The target was a DUF6950 domain-containing protein from Rhizobiaceae.

Target sequence: MELLEFLSLPHRFRWGGVGGDDCTTFCATWINRRWGFDPALNYRGSYTSKEGADAILAEAGGIVGFAEQILSPRKFLRTDAPHDGDVGVVLAPIGGEFAEVSAIRFGPLWAVLGPRGASAKALQHVAAWRYSP

Starting minibinder sequence: MVSEERIEELVEELLNQYGKLNLDMDNKLDREIAYLTKEIVRVFHKFKKAKTGKEKKKEEIAELYFFIIQLKGKYKERKAAQ

In silico complex, binder last:
Amino acid sequence: MELLEFLSLPHRFRWGGVGGDDCTTFCATWINRRWGFDPALNYRGSYTSKEGADAILAEAGGIVGFAEQILSPRKFLRTDAPHDGDVGVVLAPIGGEFAEVSAIRFGPLWAVLGPRGASAKALQHVAAWRYSP
Amino acid sequence: MVSEERIEELVEELLNQYGKLNLDMDNKLDREIAYLTKEIVRVFHKFKKAKTGKEKKKEEIAELYFFIIQLKGKYKERKAAQ
């Protein structure tokens, strides 16, 4: 599935990524639709809340550490120059402060799935990965 | 990404399709279509009104294109529900 087709699908927000996606499983679902494997497979349904997600991320040392854990075994390499369809961690404004969130590169923007739906914004990335089989 | 001319054509096409719909505001999908249409109009108005730097304009084109592909997905979903 190509990126534009994926982004046009109905994306329902659900913590835990079963019957929908959260911000992290959104990127994993994209990888699965594009390349045929789900790097978040073992985590889907193991949590149902923001607090449950935060606990998993904290155990991995944060969202960048979690992404490295699940992506590096799957031939994803870090990149400083993200292209369309690369996945990354970006700084998004939440309540007057910036927080790290998972995103998909879309032109000069990053596509993020949140409780209000998918959006794309010009955000600073802290890390990005490209599938390099 | 799409050109300025192409984005204007896409916006006009989608607004024409929107004008032909009988939306039911008790229906979630129809509310989402109305929302996306309002956002497209808002960003398009901004895009047309101000001549900003090259990078900002590329971002506005990309933002418009993102909303356009979202709205096209909703039209397809609506048609499939007939």

All structures and effects on binding were computed rather than measured, with each verdict resting on how a predictive model rated the interface.

## Variant 1: E59Y, F66I, Q70L

With E59Y, F66I and Q70L, all in helix 3, predicted affinity fell far below that of the starting design, which served as the first template. In the template, Glu59 lay against target Pro108, Leu109 and Ala122, and Gln70 hydrogen-bonded to the backbone of target Leu7. Phe66 sat among target Leu7, Phe106, Ala111, Ala118, Ser119 and Ala120. The variant could not be placed reliably on the target. Isoleucine may have filled that largely nonpolar site less well than a ring, but its effect was not isolated.

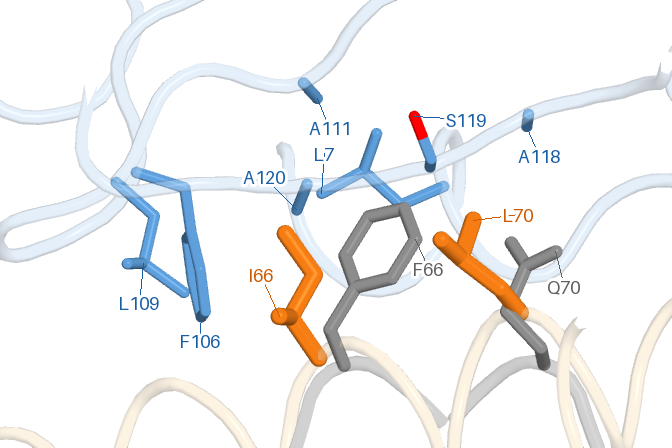
F66I and Q70L with target Leu7, Phe106, Ala111 and Ala118 to Ala120, showing old side chains in gray, new ones in orange and target residues in blue. The close-ups each come from a single predicted structure, whose polar contacts are dashed; the text goes by what most predictions agree on, which may be fewer bonds.

## Variant 2: Y65E

Y65E, in helix 3, left predicted affinity about level and was not kept. Glutamate rested on target Leu4 and Phe106, as tyrosine had, suggesting that a ring was not essential here. Binder Glu63 gained a contact with target Leu109, while Phe66 lost target Ala111 and Ile69 lost target Phe106.

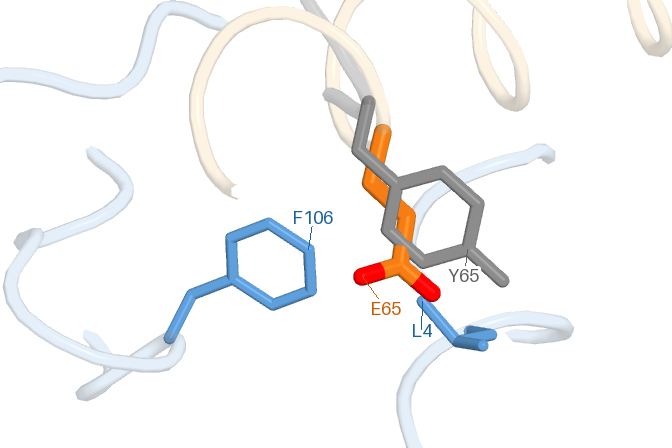
Y65E beside target Leu4 and Phe106.

## Variant 3: E4D, L21I, K56E

The calculation strongly disfavored the combination of E4D in helix 1, L21I in a loop and K56E in helix 3. None of these positions made a consistent target contact before or after. Binder Met1 and Ile69 both came away from target Phe106, which may reflect an indirect effect, but the contacts did not reveal which change was responsible.

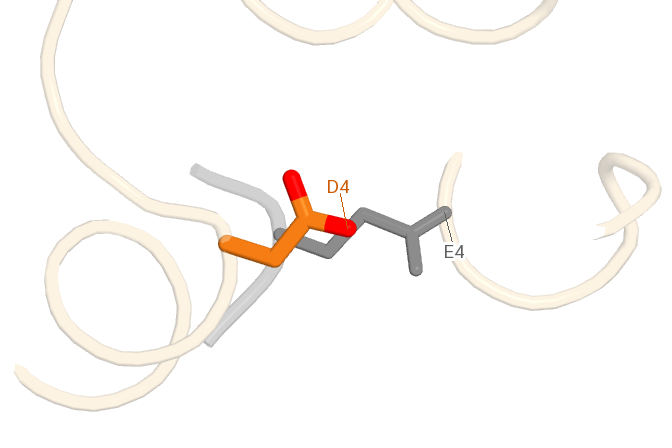
E4D on the binder, with no target residue near enough to show.

## Variant 4: M1S

M1S, in the binder's N-terminal loop, gave a poorer predicted binder. Met1 had leaned on target Phe106, whereas serine found no lasting partner, and binder Ile69 also lost target Leu4 and Phe106. A long, nonpolar side chain probably covered the target's aromatic ring in a way that a short, polar one could not.

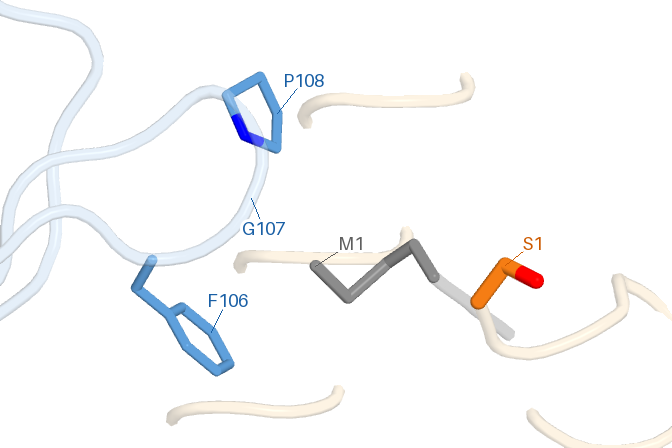
M1S near target Phe106, Gly107 and Pro108.

## Variant 5: K58Q, E63L, F66A

The helix 3 changes K58Q, E63L and F66A were together far inferior by the score. In the template, Lys58 only grazed target Pro108 and Glu63 only grazed target Leu109, while Phe66 was the most extensively engaged residue. No dependable binding arrangement emerged for the variant. Removal of the Phe66 ring was the likeliest cause, although the other changes could have contributed.

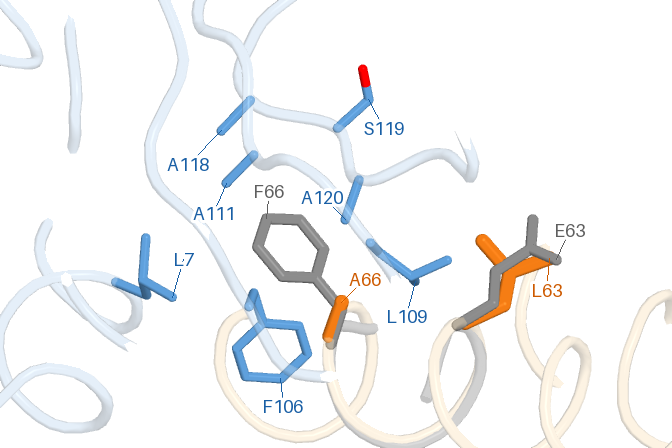
F66A and E63L, with the variant overlaid on the template's pose, near target Leu7, Phe106, Leu109 and Ala111.

## Variant 6: M1K, A62V, G73L

Predicted affinity fell sharply with M1K, A62V and G73L. Beforehand, Met1 covered target Phe106, and along helix 3 Ala62 fitted against target Pro108 and Leu109 while Gly73 brushed target Ser8. The variant's position on the target was too uncertain to read contacts from. Either the charged side chain at position 1 or the added bulk at two small positions might have been to blame.

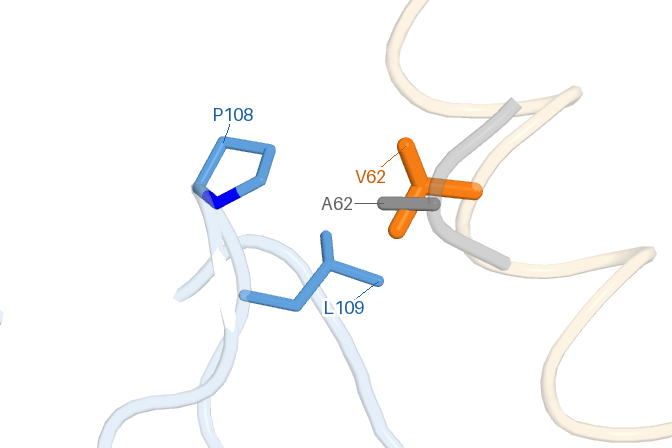
A62V next to target Pro108 and Leu109.

## Variant 7: M1W, F66P, Q70I

Combining M1W, F66P and Q70I made a much poorer predicted binder, with no trustworthy placement on the target. The changes replaced the methionine on target Phe106, the central phenylalanine and the glutamine bonded to the backbone of target Leu7. Proline lacks the amide hydrogen that a helical hydrogen bond requires, so it may also have distorted helix 3. These effects could not be separated.

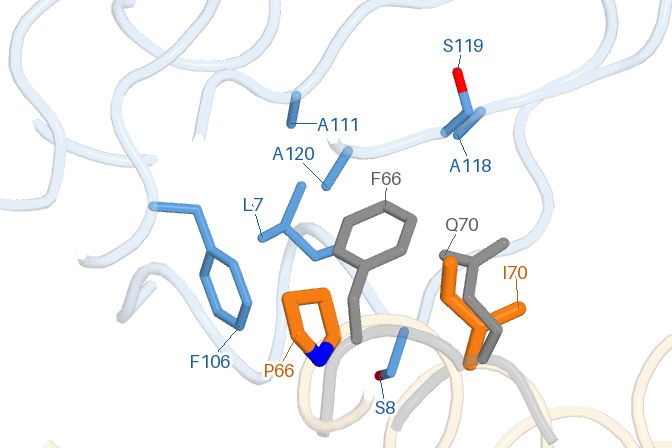
F66P and Q70I, with the variant superimposed on the template's pose, near target Leu7, Ser8, Phe106 and Ala118 to Ala120.

## Variant 8: E59W

E59W was neither favored nor disfavored by the calculation, so the template kept its glutamate. Tryptophan held on to target Leu109 and Ala122 but gave up Pro108, and binder Ile69 picked up target Ser8. That such different side chains fared alike suggested a tolerant position, where the negative charge was dispensable and extra aromatic surface added little.

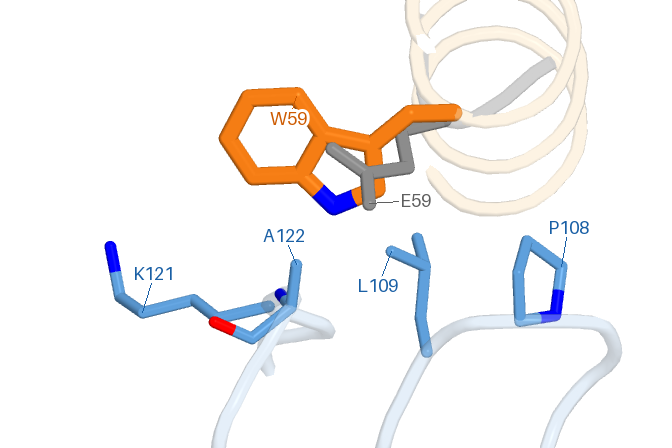
E59W with target Pro108, Leu109, Lys121 and Ala122.

## Variant 9: K20G

K20G, in helix 1, was about equal to the template by the score and was not adopted. Neither lysine nor glycine engaged the target consistently. Glycine often destabilizes helices, but no such cost showed in the predicted binding.

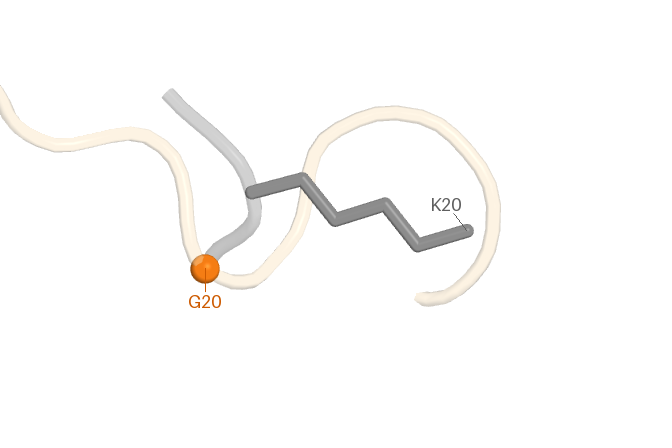
K20G on the binder, with no target residue within drawing range.

## Variant 10: A62W, F66R, I69H

A62W, F66R and I69H were heavily disfavored as a set, and the binder settled into a different pose. Position 62 left target Pro108 and Leu109, and its tryptophan lay against target Leu7, Ser8, Phe106, Ala118 and Ser119, with a hydrogen bond to the Leu7 backbone. Arg66 met target Leu4, Phe106 and Gly107 and formed a salt bridge with Asp84. Position 69 moved from target Leu4, Leu7 and Phe106 to Leu109. Tryptophan thus took over part of the old Phe66 site, but the new interactions apparently could not make up for the original fit.

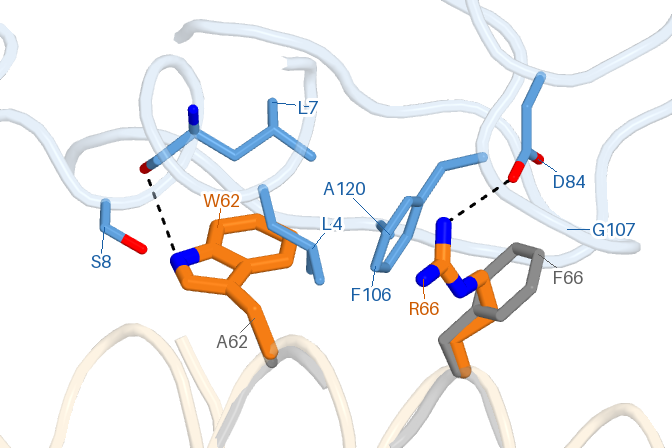
F66R and A62W, with the old binder overlaid on the new pose, among target Leu4, Leu7, Ser8, Asp84 and Phe106.

## Variant 11: I69V

Predicted affinity fell with I69V, which shortened a helix 3 side chain by one carbon. Valine still touched target Leu4 and Leu7 and added Ser8, but no longer reached Phe106. Y65E had lost that same contact without penalty, so the cost more plausibly came from a looser fit across this whole nonpolar patch.

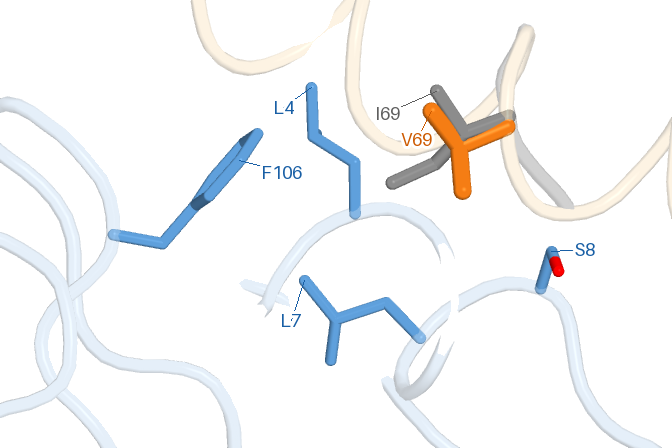
I69V against target Leu4, Leu7, Ser8 and Phe106.

## Variant 12: G73Y

G73Y alone was far inferior to the template by the score. Gly73 had made only glancing contact with target Ser8, and with tyrosine there the complex could not be modelled with confidence. Helix 3 probably passed too close to the target to admit a large ring. The result for variant 6, which included G73L, was consistent with that reading.

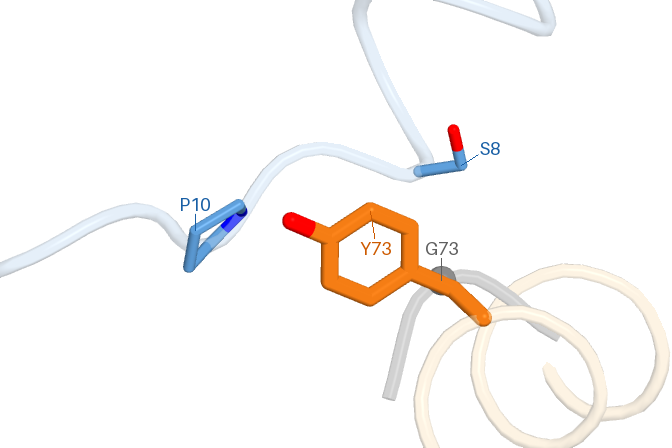
G73Y near target Ser8 and Pro10.

## Variant 13: A62M

A62M produced a poorer predicted binder. Methionine kept alanine's contacts with target Pro108 and Leu109 and extended to Phe106. However, binder Met1 lost target Phe106, and Ile69 lost both target Leu4 and Phe106. The longer side chain seemed to win its extra contact by unsettling the packing around it.

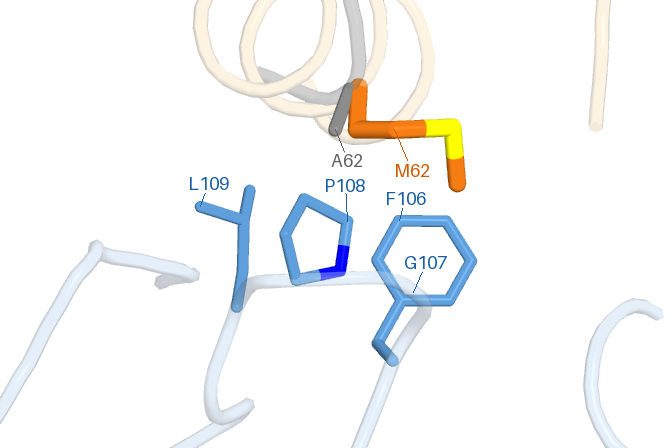
A62M alongside target Phe106, Gly107, Pro108 and Leu109.

## Variant 14: K58Y, A62M, Y65V

The calculation disfavored K58Y, A62M and Y65V together. Tyr58 settled onto target Pro108, which lysine had scarcely reached, and Met62 again added target Phe106. Val65 only skimmed target Leu4 and Phe106, where tyrosine had made fuller contact, and binder Met1 and Ile69 both lost target Phe106. Because A62M was disfavored alone, it may have accounted for the result, leaving the roles of the other changes unclear.

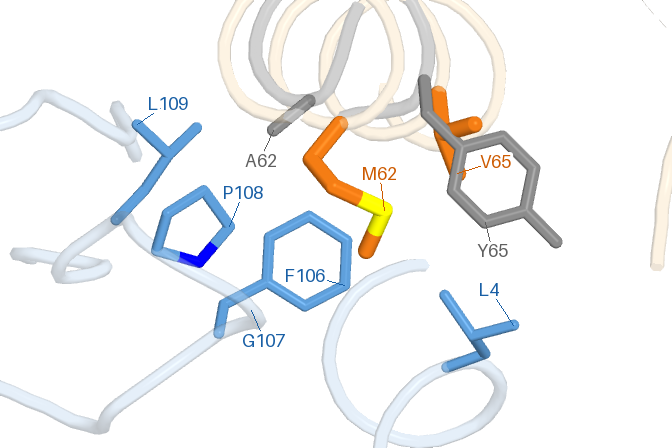
A62M and Y65V with target Leu4 and Phe106 to Leu109.

## Variant 15: A62N

With A62N, predicted affinity fell steeply. Asparagine touched target Pro108 and Leu109 just as alanine had, so the contacts alone did not explain the drop. One possibility was that its amide was shielded from water by these nonpolar residues without gaining a hydrogen bond. Taken with A62M, this pointed to a site suited to something both small and nonpolar.

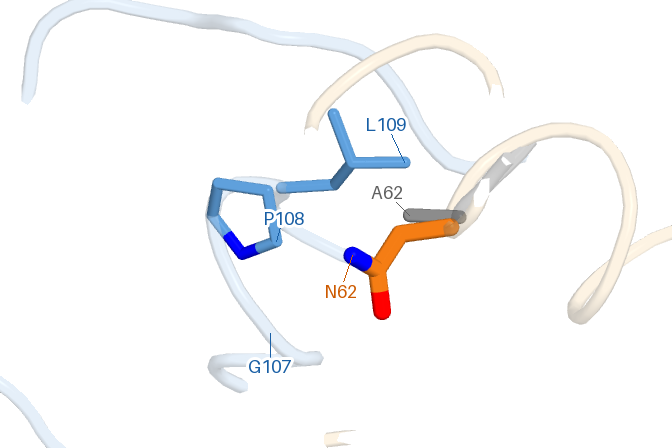
A62N beside target Gly107, Pro108 and Leu109.

## Variant 16: Y65H

Y65H was superior by the score, and this variant became the template. Histidine lay on target Leu4 and Phe106 as tyrosine had, and binder Ile69 gained target Ser8. That extra contact had also appeared with E59W, to no benefit, so it was unlikely to be the whole explanation. A compact ring may have suited the site better than either the larger tyrosine or the flexible, charged glutamate.

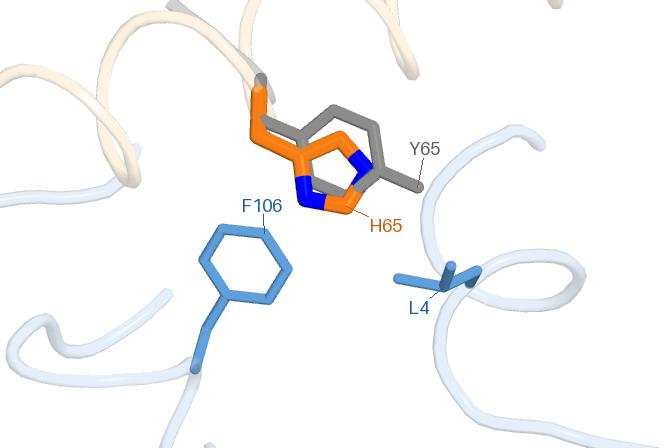
Y65H against target Leu4 and Phe106.

## Variant 17: Y35E, I40L, I68V

Predicted affinity rose when Y35E and I40L in helix 2 and I68V in helix 3 were added to the His65 template, and all three were carried forward. None of these positions contacted the target consistently before or after, but binder Glu32, in helix 2, gained a salt bridge with target Arg12. The changes may have adjusted how the helices sat and so brought the charges together, although no single change could be credited.

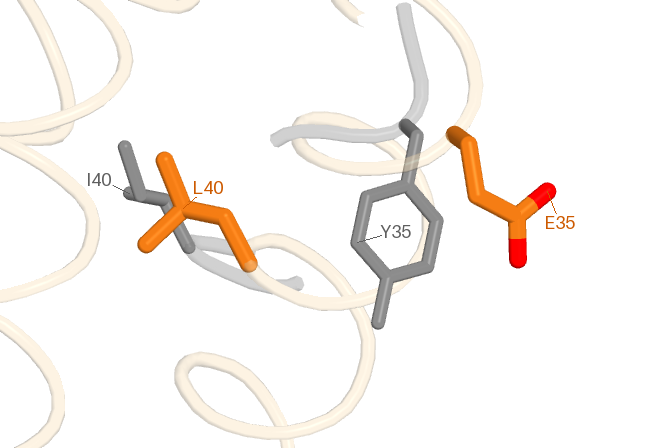
Y35E and I40L on the binder, with no target residue close enough to appear.

## Variant 18: Q70V

Q70V made no appreciable difference to predicted affinity, and the template retained glutamine. The hydrogen bond from Gln70 to the backbone of target Leu7 gave way to a faint contact between valine and that residue. The bond therefore seemed to contribute little, perhaps because water could satisfy the same backbone group.

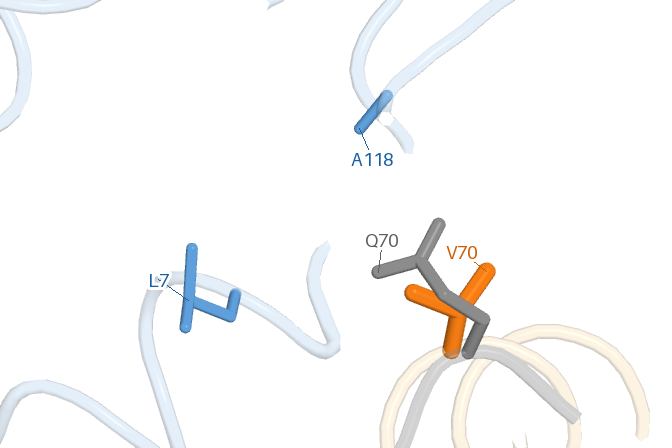
Q70V near target Leu7 and Ala118.

## Final design

The best design was variant 17, which carried Y35E, I40L, Y65H and I68V. It was a far better predicted binder than the starting design, and its interface was modelled with confidence.

Final sequence: MVSEERIEELVEELLNQYGKLNLDMDNKLDREIAELTKELVRVFHKFKKAKTGKEKKKEEIAELHFFVIQLKGKYKERKAAQ

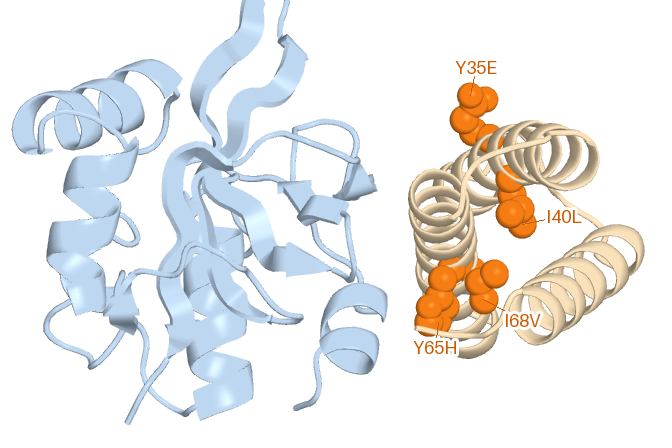
The whole final complex, with the target in pale blue, the binder in pale orange and side chains that differ from the start as orange spheres.

## What the predictions favored

The predictions favored a helix fitted closely to the nonpolar surface around target Leu4, Leu7, Phe106, Pro108 and Leu109. Binder Phe66 formed the center of that interface, and every variant that replaced it was strongly disfavored, though it was never changed alone. Around it, the preferred side chains were a small, nonpolar alanine at 62, histidine at 65, isoleucine over the shorter valine at 69, and methionine over serine at 1.

Charged contacts complemented this core. Binder Glu32 and Glu77 formed salt bridges with target Arg12, and Glu77 also rested on target Pro10. Binder Lys74 placed a like charge near that arginine, but none of these three positions was tested. Positions 59 and 70 tolerated tryptophan and valine respectively, and changes away from the interface could move predicted affinity in either direction.

The calculations argued against bulk or polarity at 62, a large side chain in place of Gly73, shortening the side chains at 1 and 69, and, less directly, giving up the aromatic ring at 66.